The target is a guanylate cyclase domain-containing protein from Chloroflexota, possibly just one domain of it.

Target sequence: MGHLSPVSVLFADARGFTSLIHEHGPEEITPFIDEFFKRCYNIVINHDGIMDHFRGDAILGFFNVPIRHDDHVARAVAAAAEIQAAVPEINLSKGRPDLLKIGAGITTGMALTATVGSNTCTDYTGMGDVANIASRLQGVAKPGEILVSADVYDVVAGTMPGAEKRVLELKGIDEPYEAYVLP

The starting design is a helical minibinder of 67 residues: MKEEIIEEYAEEIEKLDPEKAEEFKKVKNGSFEEIDKFLEEVRKTEDLELLGILYKGILVLKYFAKQ

The predicted pose of the binder on its target:
Amino acid sequence: MGHLSPVSVLFADARGFTSLIHEHGPEEITPFIDEFFKRCYNIVINHDGIMDHFRGDAILGFFNVPIRHDDHVARAVAAAAEIQAAVPEINLSKGRPDLLKIGAGITTGMALTATVGSNTCTDYTGMGDVANIASRLQGVAKPGEILVSADVYDVVAGTMPGAEKRVLELKGIDEPYEAYVLP
Amino acid sequence: MKEEIIEEYAEEIEKLDPEKAEEFKKVKNGSFEEIDKFLEEVRKTEDLELLGILYKGILVLKYFAKQ
Repeated sequence: MGHLSPVSVLFADARGFTSLIHEHGPEEITPFIDEFFKRCYNIVINHDGIMDHFRGDAILGFFNVPIRHDDHVARAVAAAAEIQAAVPEINLSKGRPDLLKIGAGITTGMALTATVGSNTCTDYTGMGDVANIASRLQGVAKPGEILVSADVYDVVAGTMPGAEKRVLELKGIDEPYEAYVLP
Repeated sequence: MKEEIIEEYAEEIEKLDPEKAEEFKKVKNGSFEEIDKFLEEVRKTEDLELLGILYKGILVLKYFAKQ
């Protein structure tokens, strides 16, 4: 059923979502989130990735499944950059130029993936080290930031020089974790 | 099997939108061009749950078309 496969994982989440709902009410915030998810679906499908939801306000993207692409790391990075670029457009279009803010995290590695045909299964969105670390990276990302693992940066450094190295303390990992903030 | 997998997606789509399920089934053996035409219509979908399952289905159709 499942297979270990190389995948790239993108995790993106709204900064301060609970506070936004509390301060503005769900009626004002829901249209921003709905447009954000719609834009993310379009961006991820354009890179032949799978998008799913996580905890209602986050997105989780998988690349190199089910369709294999040797450049799946670069695709995940491009998708994240496109997503971050979309946020100010959404805000401006709805008259709130600074309301929605997103943090993103990207990792790459081996993950257990469903075979093609698990259409109602969330195996692509299941917990694994690759997805957990992507989640932790997005969790410490400041508004507008894309944090990537060293493995991801190794692939994209030639086209995105000058990334800020950030040494992180991640829950569940005893050693300091080296990540990079993409420019 | 291809047919069983595609039918599972069609059934999930049908629970949300029977018309889209029929459109999905019409392109099940389609070329990339035919699948991409369907994708353009899918992009107009307002219901996020429906959009999500349609996009997953489209990726499965593309996977089989590539094989």

The site on the target combines a helix bearing K38, Y41, N42 and I45, a strand bearing I50 and D52, and loops around D48, P66 and V116. All structures and outcomes here are computed predictions, with no binding measurements behind them.

## Variant 1

Problem: Binder K66, on helix 4, hydrogen-bonds to the backbone of target R68. What does K66T do?

Solution: K66T is computed to be unfavorable. The variant cannot be placed reliably on the target; threonine is plausibly too short to reach the backbone as lysine does. The starting design remains the incumbent, the best so far.

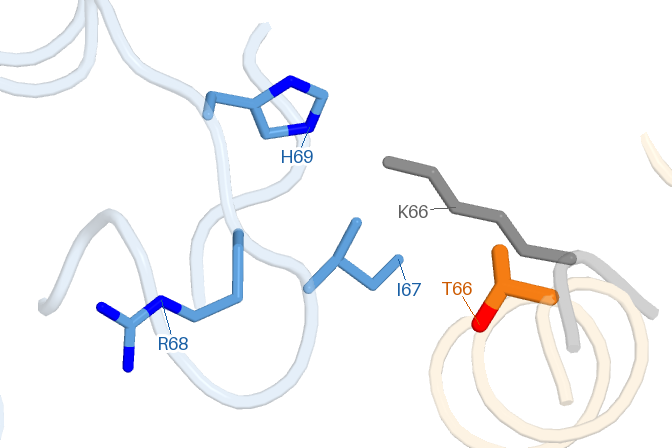
K66T beside target I67, R68 and H69, with the old side chain gray, the new one orange and target residues blue. In every panel, a dashed line is a polar contact in that particular model; only those that persist from model to model count as bonds in the text.

## Variant 2

Problem: How does the binder respond to Y9L/L59Y/F64L, which exchanges aromatic residues and leucines on helices 1 and 4?

Solution: Predicted affinity falls sharply with Y9L/L59Y/F64L, and no dependable pose emerges. Binder L59 sits against target I45, D48, I50 and P66, whereas Y9 and F64 make little or no contact. Tyrosine may crowd that spot, but the three effects cannot be separated.

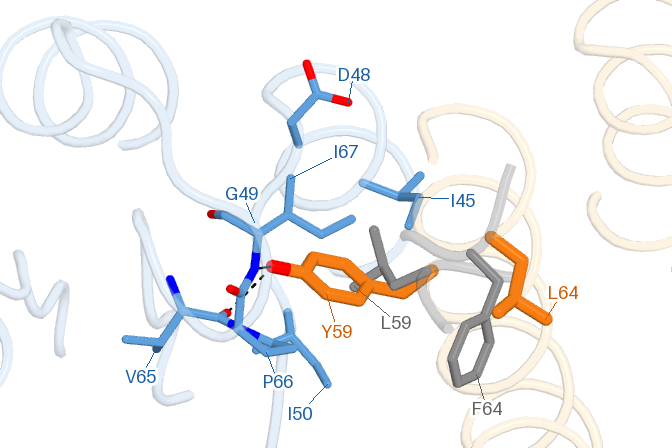
L59Y and F64L, with target I45, D48, I50 and P66.

## Variant 3

Problem: Y55I replaces a ring on binder helix 4 with a branched aliphatic group. What follows?

Solution: Y55I is strongly disfavored by the calculation. The tyrosine lies against target Y41 and I45 and hydrogen-bonds to target N42. The variant's placement is uncertain, but isoleucine probably cannot cover the surface that a ring does.

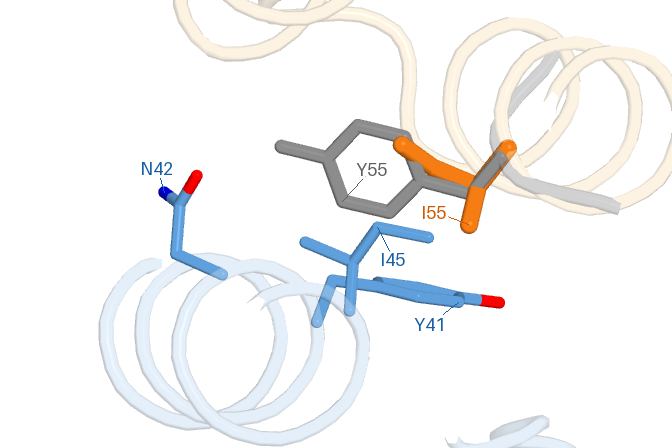
Y55I overlaid on the incumbent's pose, with target Y41, N42 and I45.

## Variant 4

Problem: Y9N/G52Y/K56D removes one ring, adds another and reverses a charge. What is the net effect?

Solution: Y9N/G52Y/K56D leaves predicted affinity about the same and is not kept. Binder K56 loses its salt bridge to target D52, while the new Y52 meets target Y41 and binder Y63 gains target P66. Binder N9 makes no lasting contact. Gains and losses may cancel.

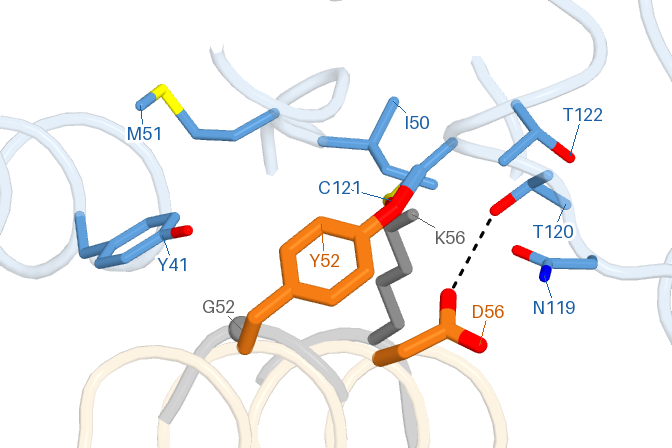
K56D and G52Y, with target Y41, I50, T120 and C121.

## Variant 5

Problem: Binder E8, on helix 1, only grazes target G117 and N119. How does E8T fare?

Solution: E8T is computed to be very unfavorable, and its binding mode is unresolved. The glutamate's faint contacts do not explain this, though threonine's lower helix propensity could contribute.

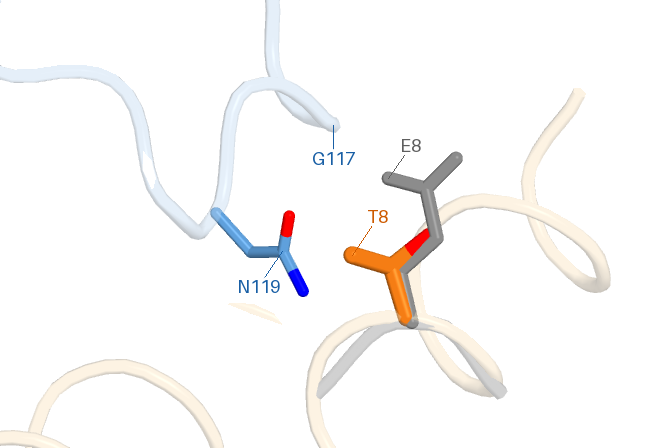
E8T overlaid on the incumbent's pose, with target G117 and N119.

## Variant 6

Problem: What comes of E12R/K44E/I53H, spread over binder helices 1, 3 and 4?

Solution: With E12R/K44E/I53H, predicted affinity falls steeply. In the incumbent, E12 rests on target T120, K44 brushes target K38, and I53 has no regular target partner. The charge reversals or disturbed packing within the binder could be responsible, but the variant yields no trustworthy complex to inspect.

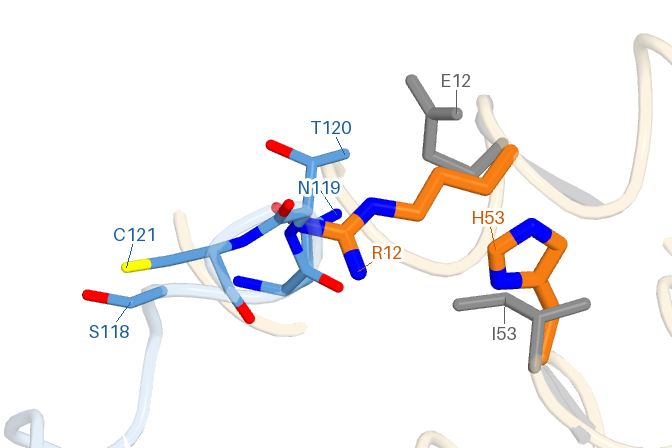
E12R and I53H overlaid on the incumbent's pose, with target S118 through C121.

## Variant 7

Problem: E46I puts a hydrophobic residue in the binder loop before helix 4. Which way does the prediction move?

Solution: The calculation disfavors E46I and finds no reliable pose. Glutamate forms a salt bridge with target K38 that isoleucine cannot make, a likely reason for the loss.

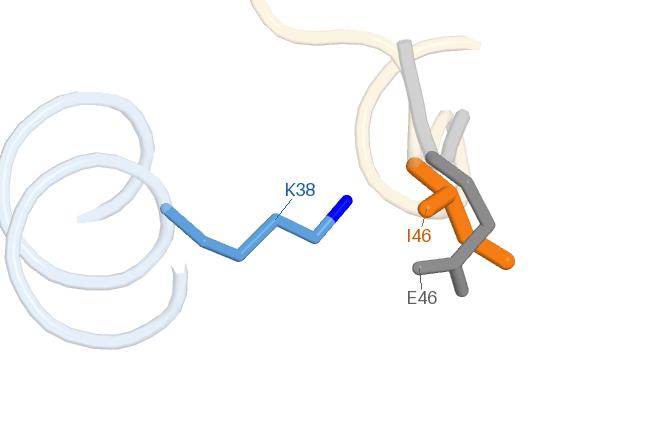
E46I beside target K38.

## Variant 8

Problem: What happens when K62E reverses a charge on binder helix 4?

Solution: K62E brings a large fall in predicted affinity. The lysine pairs with target D48, which a glutamate would presumably repel, although the new geometry is uncertain.

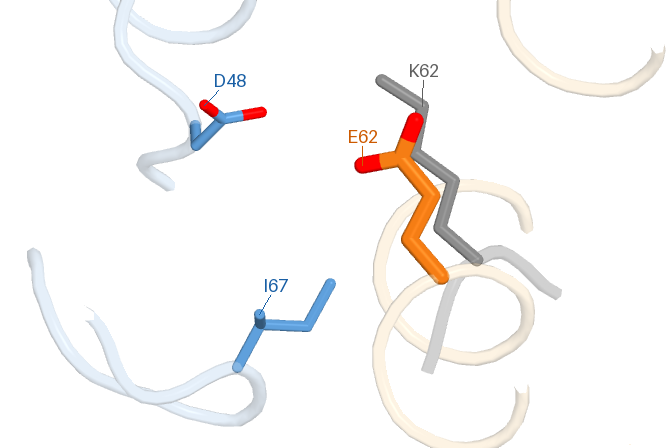
K62E beside target D48 and I67.

## Variant 9

Problem: Y9F removes a hydroxyl from binder helix 1. Does it matter?

Solution: Y9F is computed to be favorable and becomes the incumbent. Tyrosine only skims target N119, whereas phenylalanine settles against target G117 and S118; binder Y63 also gains target P66. Without a hydroxyl to keep solvated, the ring may lie more easily against this loop.

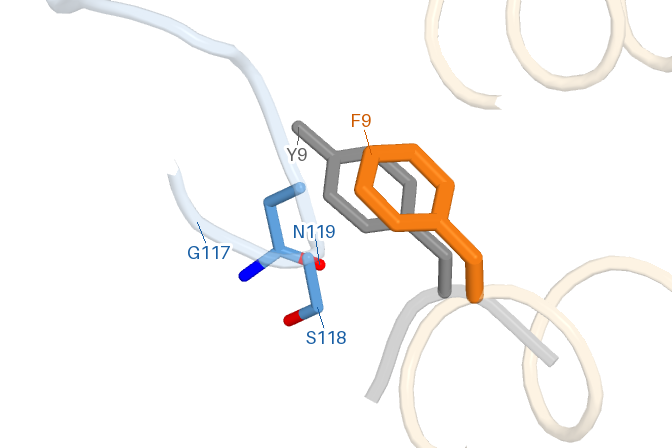
Y9F beside target G117, S118 and N119.

## Variant 10

Problem: With F9 in place, what does Y55F, the same chemical change on helix 4, do?

Solution: Y55F is heavily disfavored by the calculation. The ring still contacts target Y41, N42 and I45, but the hydrogen bond to N42 disappears. That bond may matter in this background, and a new contact between binder Y63 and target I67 does not appear to compensate.

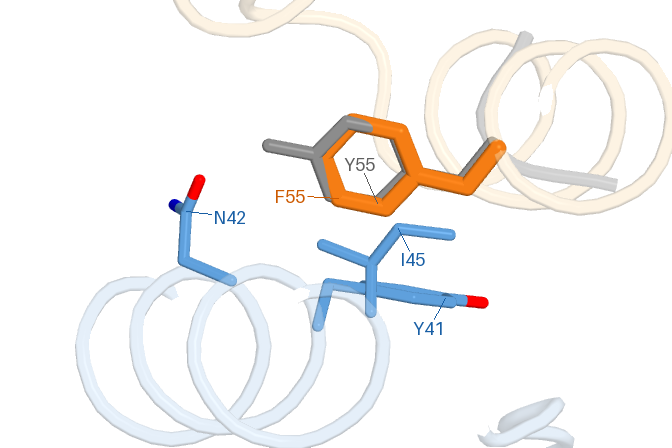
Y55F beside target Y41, N42 and I45.

## Variant 11

Problem: L59Q places a polar amide in the middle of the interface. How does it compare?

Solution: Predicted affinity rises with L59Q, which is carried forward. Glutamine keeps leucine's contacts with target I45, D48 and I50, adds target P66, and hydrogen-bonds to the backbone of D48. Its methylenes seem to supply packing while its amide satisfies a polar group beside the hydrophobic patch.

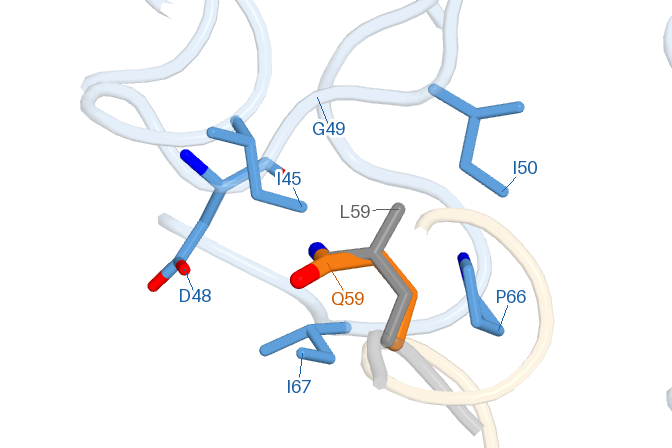
L59Q among target I45, D48, I50 and P66.

## Variant 12

Problem: The incumbent now carries Y9F/L59Q. What does Y55F do here?

Solution: This time Y55F is favored by the calculation, and it is kept. The hydrogen bond to target N42 again goes, and the ring lies against target Y41, N42 and I45. Those contacts do not explain the reversal. Only L59Q distinguishes this design from variant 10, so perhaps the glutamine's hydrogen bond makes the tyrosine's dispensable.

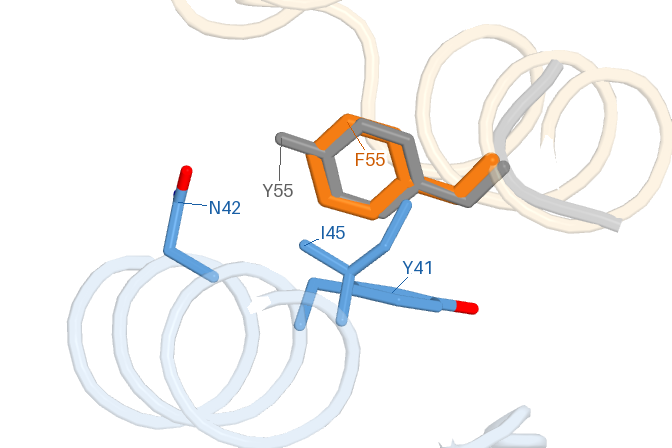
Y55F with target Y41, N42 and I45.

## Variant 13

Problem: What is the effect of L39M, a longer, more flexible side chain on binder helix 3?

Solution: L39M is computed to be unfavorable and is dropped. Both residues make only glancing contact with target I45, so the interface offers no clear explanation.

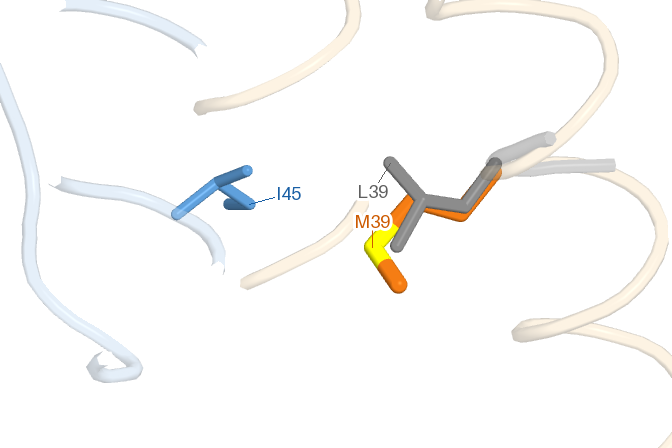
L39M beside target I45.

## Variant 14

Problem: I5V/F32L/D36K shrinks two hydrophobic residues and reverses a charge. What results?

Solution: Predicted affinity rises, making I5V/F32L/D36K part of the incumbent. Binder position 5 shifts its contact from target V116 to G117, and binder Q59 loses its packing against target D48. Positions 32 and 36, on binder helix 3, have no steady target contact before or after. They might act through the fold or overall charge, but no single mutation can be credited.

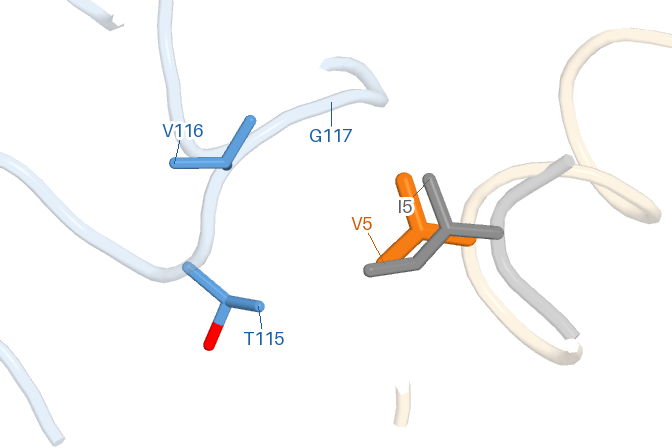
I5V beside target T115, V116 and G117.

## Variant 15

Problem: Binder K62 now contacts both D48 and I67 of the target. How does K62Y fare?

Solution: K62Y is computed to be strongly unfavorable, with no convincing bound arrangement. Tyrosine might touch target I67 but cannot form the salt bridge to target D48. Together with K62E, this suggests that the positive charge matters.

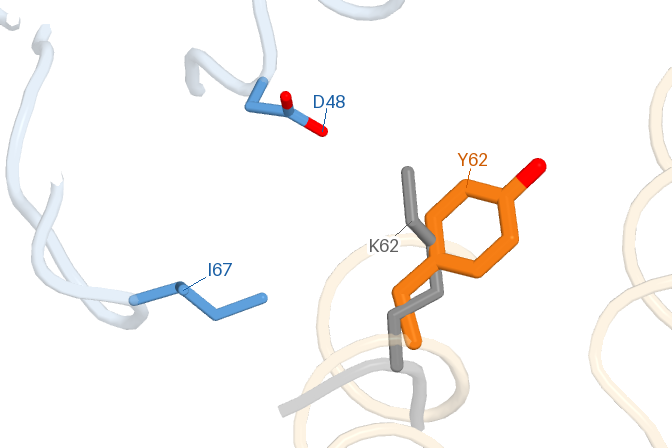
K62Y beside target D48 and I67.

## What the predictions favor

The best design carries I5V/Y9F/F32L/D36K/Y55F/L59Q. Its predicted affinity is far above that of the start, and its interface is modelled with confidence.

Final sequence: MKEEVIEEFAEEIEKLDPEKAEEFKKVKNGSLEEIKKFLEEVRKTEDLELLGILFKGIQVLKYFAKQ

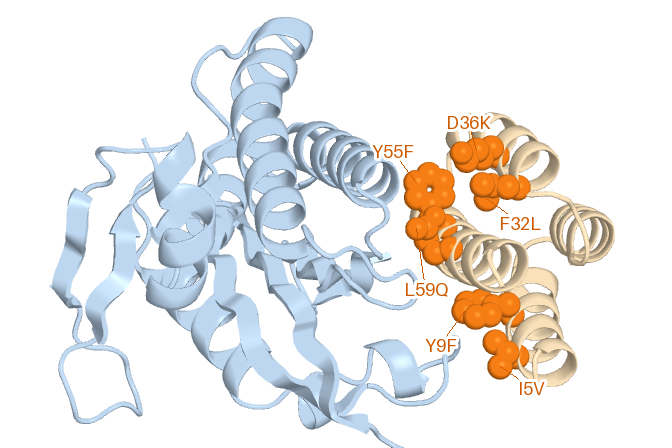
The final complex, with the target pale blue, the binder pale orange and side chains that differ from the start as orange spheres.

Binder helix 4 carries most of the interface. The predictions favor hydrophobic L48 and L51 and an aromatic ring at 55 against the target helix around Y41, with binder V60 and Y63 covering target V116. At binder position 59 they favor glutamine, which lies against target I45 and I50 and hydrogen-bonds to target D48. On helix 1, they prefer phenylalanine to tyrosine at position 9, against target G117 and S118.

Complementary polar groups surround this core. Binder E46 pairs with target K38, binder K62 and K66 with target D48, and binder K56 with target D52, while binder R43 hydrogen-bonds to target N42 and N46.

The calculations argue against giving up the binder's charges at 46, 62 or 66, and against isoleucine at 55, threonine at 8 or methionine at 39. Phenylalanine at 55 is favored with Q59 but not with L59, so a mutation disfavored in one background can be worth revisiting once a neighbor changes.